# Antibody Fv design against ribosomal protein uL23

The target is large ribosomal subunit protein uL23 from the DPANN group.

Target sequence: MIIQYPLSTEKSIRLMESENKLIFVVSPKATKPEIKKEIEQMLKVTVDKVTVLIGADGRKRAYVKFGKDTPAIDVATKLGLM

Starting design, with each chain numbered sequentially: VH: EVQLQESGAELMKPGASVKISCKATGYDYTLLGLEWIKQRPGHSLEWIGEILAWIGKTYYNEKVKGKVTFTADASSNTAYMQLSSLTSEDSAVYYCARFDSKKQYWGQGTTLTVSS VL: DIELTQSPATLSVTPGDSVSLSCRASQSVLFLLHWYQQKSHESPRLLIKYASKLASGIPSRFSGSGSGTDFTLSINSVETEDFGVYFCQQRGIGTRTFGGGTKLDIK

Predicted structure:
């Protein structure tokens, strides 16, 4: 599974509210299309955009923006994060 | 429709261990996130922790560190909570629960009585 | 640790009265605050999610307000079926915490 775990920090919660995004730690070799596909298939939702970066801890993070009809808070709740 | 069915009431002696089950029906991904909640008689609800089976992670309230272990069996769509080294402070009703953005599901509660 | 303080501990009212129940957090929980009702020998029932959103199947006489640290559950024109204990729960970062509860009794 490409997605390893979600981040649950004050920043990630504020992004959920303000930008309709969730942040995941992902496999180092994961590509944006692979991440988008796995999330869409697992949750049957639409992902608008995936942005990746390497965090200060050396782990690859995916910023996943959901479509307007898919509130990020609802996704987080479905995953057991909230 | 999702339903959570817990195992039956338990009467245990101090020092023993017990395993409480929570079987989900309605759909498979109930094991994606499942929480456990304790309520002693006349007391408030106390969050014990959660299992996120979809990523293989468990999270525990610090107050129950070393007391509680969560497991799950995907083939039977059943989650388990094991309590060890039982004391009278463990006597309570234990709920499993799943929170969804649209609806919340609770088991019926499992009463655990620990008496000497 | 985030602590939730509910007040009053007990509230005695006559059916038809309107009431407000308070929940105060020791630090900001943003909008991640839920309200539950529990009647004797029953599992808790979600009333309000995310501070102000009415849960499915809950009568419109229930409403929630607040954000950050101060939250209120309001019941407009209490009915006999509303007597029981009300809990707030925060679901912010890290742990999830319940308040101590407010018991709503018939006067």
């Amino acid at each position: 599974m490409i997605i390893q775990y979600p981040l649950s920090t004050e920043k990630s919660i504020r992004l959920m509210e303000s930008e309709n995004k969730l942040i995941f730690v992902v496999s180092p070799k994961a590509t944006k299309p692979e991440i988008k596909k796995e999330i869409e298939q697992m949750l049957k939702v639409t992902v608008d955009k995936v942005t990746v970066l390497i965090g200060a801890d050396g782990r690859k993070r995916a910023y996943v923006k959901f479509g307007k009809d898919t509130p990020a808070i609802d996704v987080a709740t479905k995953l057991g994060l909230m | 429709e999702v339903q959570l069915q817990e195992s039956g009431a338990e009467l245990m002696k101090p020092g023993a261990s017990v395993k409480i089950s929570c079987k989900a029906t309605g759909y498979d991904y109930t094991l994606l996130g499942l929480e456990w909640i304790k309520q002693r008689p006349g007391h408030s609800l106390e969050w014990i922790g959660e299992i996120l089976a979809w990523i293989g992670k468990t999270y525990y309230n610090e107050k129950v560190k070393g007391k509680v272990t969560f497991t799950a069996d995907a083939s039977s769509n059943t989650a388990y909570m094991q309590l060890s080294s039982l004391t009278s402070e463990d006597s309570a009703v234990y709920y499993c629960a799943r929170f969804d953005s649209k609806k919340q599901y609770w088991g019926q509660g499992t009463t655990l009585t620990v008496s000497s | 640790d985030i602590e939730l303080t509910q007040s009053p501990a007990t509230l005695s009212v006559t059916p038809g009265d309107s009431v407000s129940l308070s929940c105060r957090a020791s630090q900001s929980v943003l909008f991640l605050l839920h309200w539950y009702q529990q009647k004797s020998h029953e599992s808790p029932r979600l009333l309000i999610k995310y501070a102000s959103k009415l849960a499915s199947g809950i009568p419109s006489r229930f409403s929630g307000s607040g954000s950050g640290t101060d939250f209120t559950l309001s019941i407009n024109s209490v009915e006999t079926e509303d007597f029981g204990v009300y809990f707030c729960q925060q679901r912010g970062i890290g742990t999830r915490t319940f308040g101590g509860g407010t018991k709503l009794d018939i006067k």

All structures and binding effects described here are computed predictions, not experimental measurements.

Trial 1. What follows from changing F to A at heavy-chain position 99 and I to V at light-chain position 93? Result: The variant is a better predicted binder and replaces the starting design as the reference. Heavy-chain F99 only grazes target T77, while alanine grazes T77 and K78. Light-chain V93 keeps target T9 and trades E10 and I13 for S8. Light-chain Y50 gains target M82, and light-chain F31 loses target I73. Neither change can be credited alone.

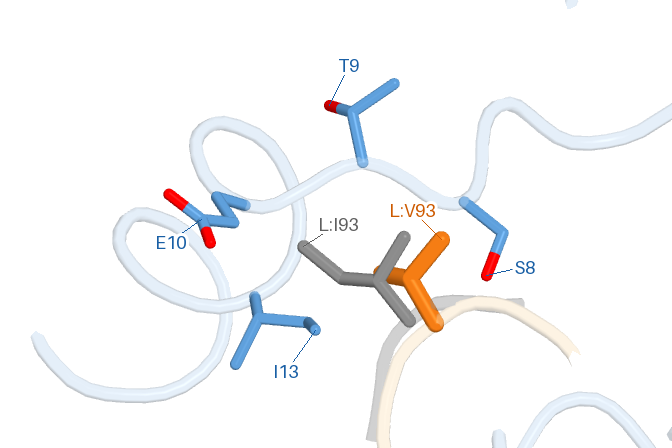
Light-chain I to V at position 93 beside target S8, T9, E10 and I13, with the old side chain gray, the new one orange and target residues blue. Only one of the repeated predictions is pictured each time, with dashes for its possible hydrogen bonds; only those that persist from model to model count as bonds in the text.

Trial 2. How does the design fare with L to V at heavy-chain position 52 and L to R at light-chain position 30? Result: It is a poorer predicted binder, so the reference stays. The shorter valine loses target G80 and only brushes L79. Arginine exchanges a nonpolar contact with target I13 for salt bridges to E10 and E17, but also lies against target R14, whose like charge may offset them.

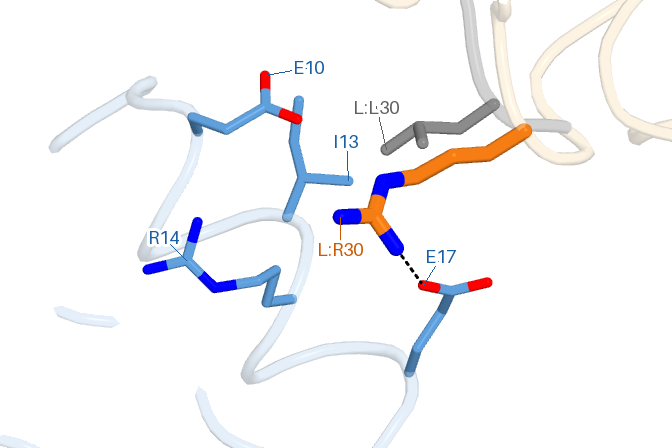
Light-chain L to R at position 30, with target E10, I13, R14 and E17.

Trial 3. What is the effect of Y to F at position 29 and A to L at position 99, both in the heavy chain? Result: The pair gives a poorer predicted binder and is dropped. Heavy-chain position 29 loses its faint contact with target K78, while leucine settles against target T77. These contacts do not clearly explain the decline.

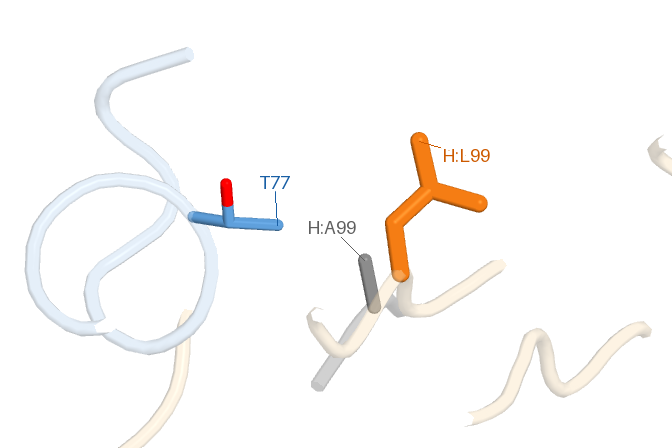
Heavy-chain A to L at position 99, with target T77.

Trial 4. What happens with D to Q at heavy-chain position 100 and Y to L at light-chain position 50? Result: This is a poorer predicted binder than the reference. Glutamine, like aspartate, only skims target T77. Leucine keeps target I73 but loses the tyrosine's hydrogen bond to T77 and contact with M82, a plausible cost. Heavy-chain L32 also leaves target K78.

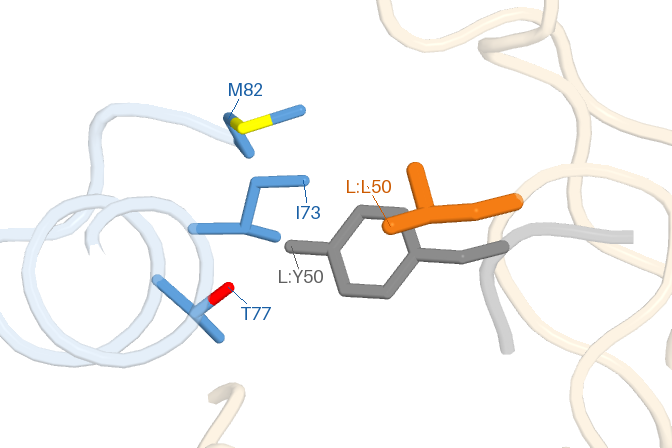
Light-chain Y to L at position 50, with target I73, T77 and M82.

Trial 5. What do heavy-chain L to F at position 32 and G to R at position 33 produce? Result: They produce a far poorer predicted binder. In the reference, the leucine rests against target K78, and the glycine lies close to K78, L79 and G80. The variant cannot be placed reliably on the target, so crowding by the larger side chains is only a possible explanation.

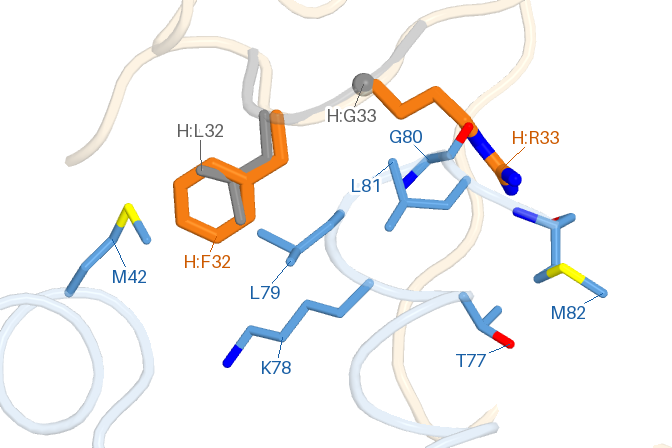
Heavy-chain L to F at position 32 and G to R at position 33, overlaid on the reference pose, with target M42 and T77 through M82.

Trial 6. How do D to N at heavy-chain position 100 and R to Y at light-chain position 96 affect the design? Result: It becomes a far poorer predicted binder, and the reference stands. Light-chain R96 hydrogen-bonds to the backbone of target G80 and L81 and lies against M82. Tyrosine probably cannot reproduce those bonds, although the variant's binding position is too uncertain to show its contacts.

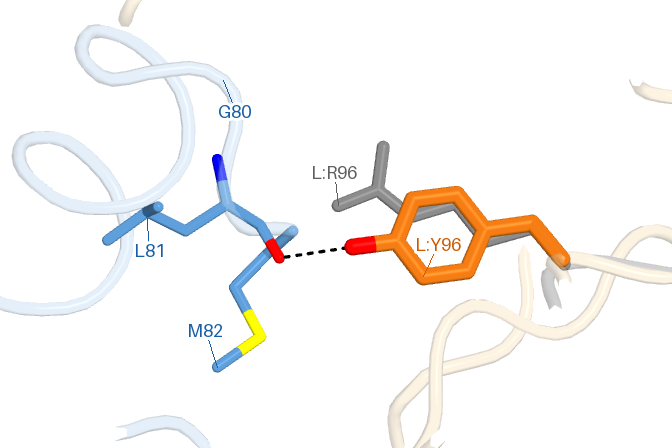
Light-chain R to Y at position 96, with target G80, L81 and M82.

Trial 7. What comes of K to M at heavy-chain position 57 and V to I at light-chain position 93? Result: A better predicted binder emerges and becomes the reference. Methionine removes a positive charge and touches target Y5 more lightly than lysine does. The restored isoleucine keeps target S8 and T9 and reaches I13, while light-chain L32 loses target M82. The added nonpolar contact may help, but the changes are not separated.

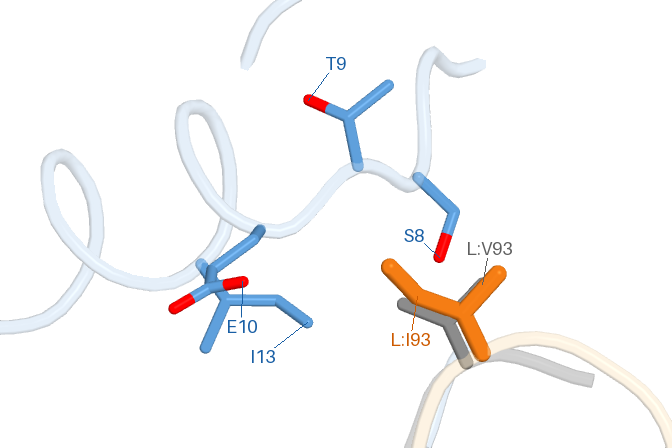
Light-chain V to I at position 93, with target S8, T9, E10 and I13.

Trial 8. Where do G to S at heavy-chain position 33 and L to S at light-chain position 54 lead? Result: The design is a better predicted binder, and both changes enter the reference. Heavy-chain S33 brushes target K78, L79 and G80, where glycine in the preceding reference has no stable contact. Heavy-chain I55 gains target M1. Light-chain position 54 has no lasting target contact in either form, and these small differences leave the cause unclear.

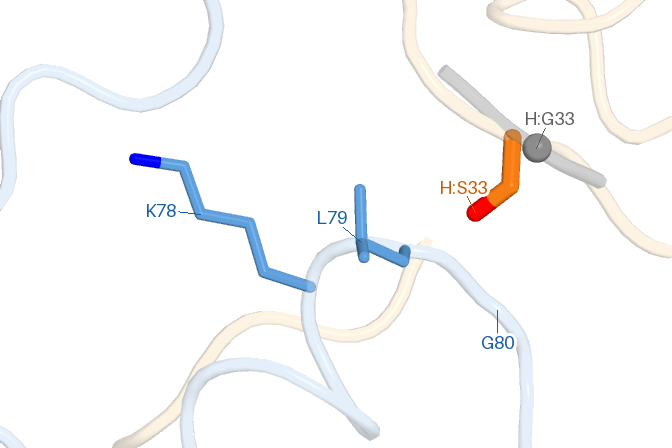
Heavy-chain G to S at position 33, with target K78, L79 and G80.

Trial 9. What happens with S to P at heavy-chain position 101 and I to V at light-chain position 93? Result: The variant is a comparable predicted binder, and the reference is retained. Proline meets target D74 as serine does. Valine keeps target T9 but loses S8 and I13, suggesting that those contacts are not decisive.

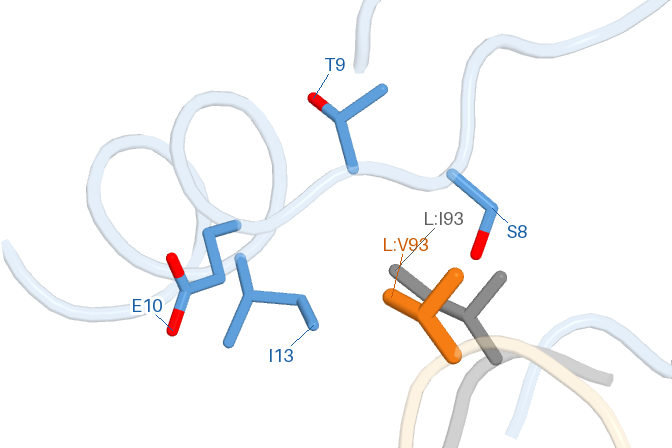
Light-chain I to V at position 93, with target S8, T9, E10 and I13.

Trial 10. What if light-chain I to V at position 93 comes with heavy-chain A to L at position 99? Result: This combination is a poorer predicted binder. Valine again keeps only target T9, leucine rests against target T77, and light-chain L32 regains target M82. Together with trials 1 and 3, this suggests that heavy-chain position 99 suits a small side chain, even though leucine makes closer contact.

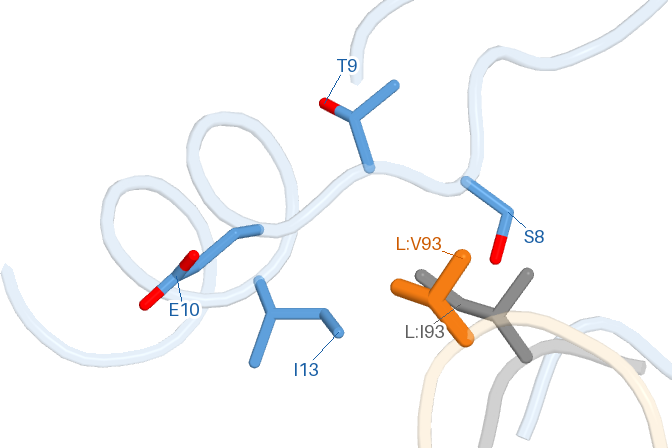
Light-chain I to V at position 93, beside target S8, T9, E10 and I13.

Trial 11. How does the design respond to S to N at heavy-chain position 33 and R to I at light-chain position 96? Result: It is a far poorer predicted binder. Asparagine adds a hydrogen bond to the backbone of target K78, though heavy-chain L32 loses that residue. The isoleucine side chain cannot hydrogen-bond, and the arginine's links to target G80, L81 and M82 vanish. Given trial 6, this loss probably outweighs the contacts gained elsewhere with target E10, I73 and M82.

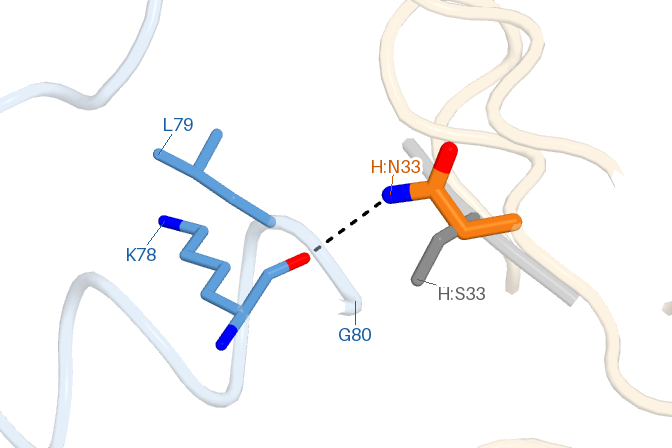
Heavy-chain S to N at position 33, with target K78, L79 and G80.

Trial 12. What is the effect of K to G at heavy-chain position 103 and I to V at light-chain position 93? Result: Predicted binding is about the same, so the reference stays. Neither lysine nor glycine holds a target contact. Valine again gives up target S8 and I13, while heavy-chain I55 gains target P6. Light-chain position 93 appears to tolerate either branched residue.

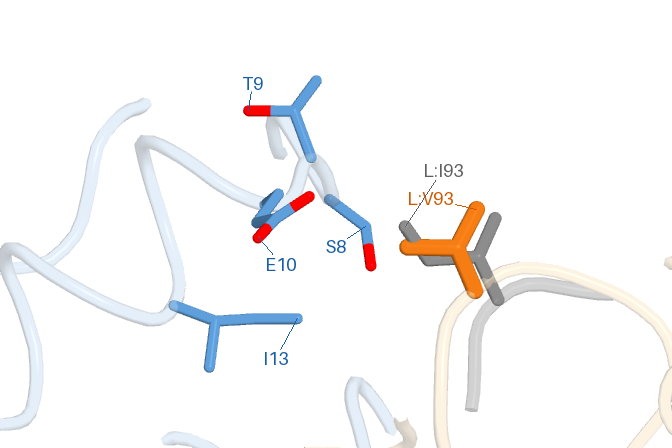
Light-chain I to V at position 93, near target S8, T9, E10 and I13.

Trial 13. What follows from L to V at heavy-chain position 52 and R to V at light-chain position 91? Result: The two make a far poorer predicted binder. Heavy-chain V52 again loses target G80. Light-chain V91 only grazes target M82 and lacks the arginine's hydrogen bond to its backbone. Among other shifts, heavy-chain W54 loses target F24. The drop exceeds that in trial 2, which points to the arginine without isolating it.

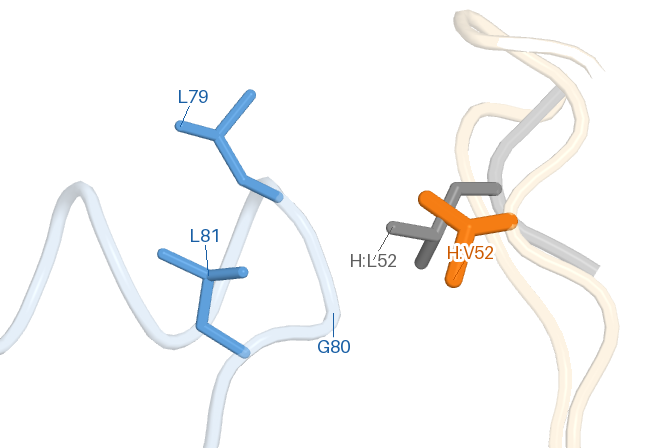
Heavy-chain L to V at position 52, with target L79, G80 and L81.

Trial 14. What does L to Q at both heavy-chain positions 32 and 52 do? Result: It yields a poorer predicted binder. Heavy-chain Q52 and S33 gain hydrogen bonds to the backbone of target G80. However, heavy-chain Q32 only skims target K78, heavy-chain R98 loses its bond to that residue's backbone, and heavy-chain W54 loses target M1 and I3. The new polar contacts may not repay these losses and the cost of shedding water.

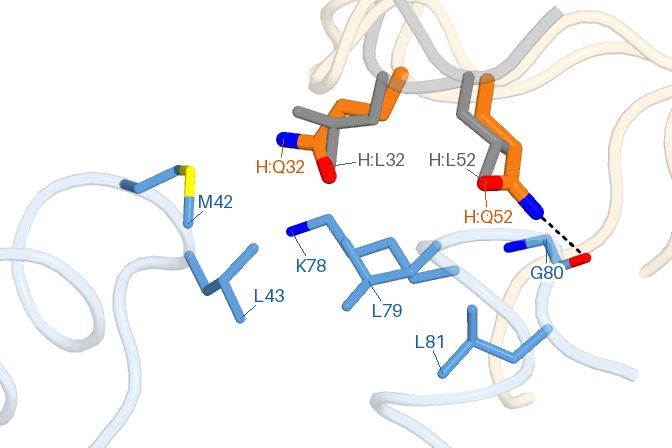
Heavy-chain L to Q at positions 32 and 52, with target M42, L43 and K78 through L81.

Trial 15. How do heavy-chain L to V at position 32 and S to T at position 101 fare? Result: The variant is a poorer predicted binder than the reference. Valine contacts target L79 instead of K78, while threonine keeps target D74. Leucine's longer reach may suit the nonpolar stem of target K78, though the threonine could also contribute to the decline.

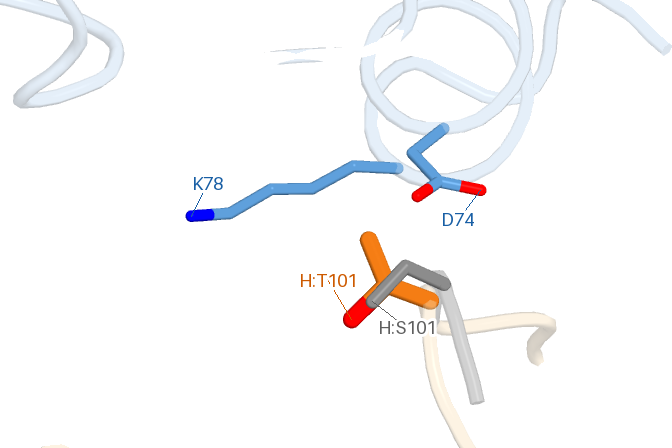
Heavy-chain S to T at position 101, with target D74 and K78.

The best design overall is the reference from trial 8, a far better predicted binder than the start, with a confidently modelled interface. It carries heavy-chain G to S at position 33, K to M at position 57 and F to A at position 99, plus light-chain L to S at position 54.

Final design: VH: EVQLQESGAELMKPGASVKISCKATGYDYTLLSLEWIKQRPGHSLEWIGEILAWIGMTYYNEKVKGKVTFTADASSNTAYMQLSSLTSEDSAVYYCARADSKKQYWGQGTTLTVSS VL: DIELTQSPATLSVTPGDSVSLSCRASQSVLFLLHWYQQKSHESPRLLIKYASKSASGIPSRFSGSGSGTDFTLSINSVETEDFGVYFCQQRGIGTRTFGGGTKLDIK

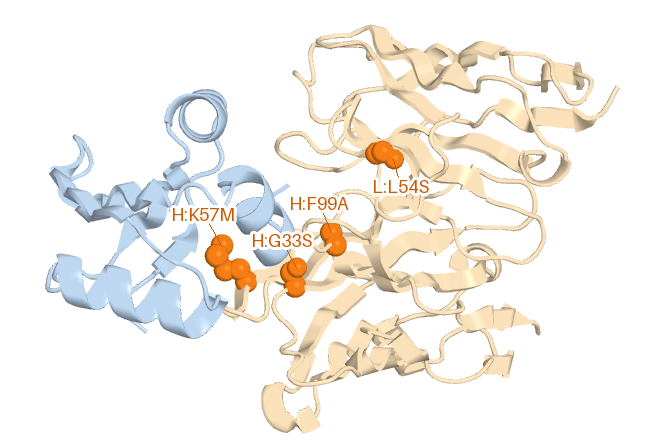
The final complex, with the target pale blue, the binder pale orange and side chains that differ from the start as orange spheres.

The predictions favor a binder that hydrogen-bonds to the target backbone from K78 to M82, through arginines at light-chain positions 91 and 96 and heavy-chain position 98. Aromatic residues that also donate hydrogen bonds support them: light-chain Y50 meets target I73, T77 and M82, and heavy-chain W54, never varied, covers the nonpolar patch around target M1, F24, M42 and L79. Leucine appears preferred at heavy-chain positions 32 and 52 and light-chain position 30, as do small residues at heavy-chain positions 33 and 99. Light-chain position 93 accepts isoleucine or valine.

Because the changes come in pairs, these preferences remain inferences. The predictions argue against replacing light-chain R91 or R96, adding bulk at heavy-chain positions 33 and 99, placing positive charge beside target R14, or trading the interface leucines for shorter or polar side chains.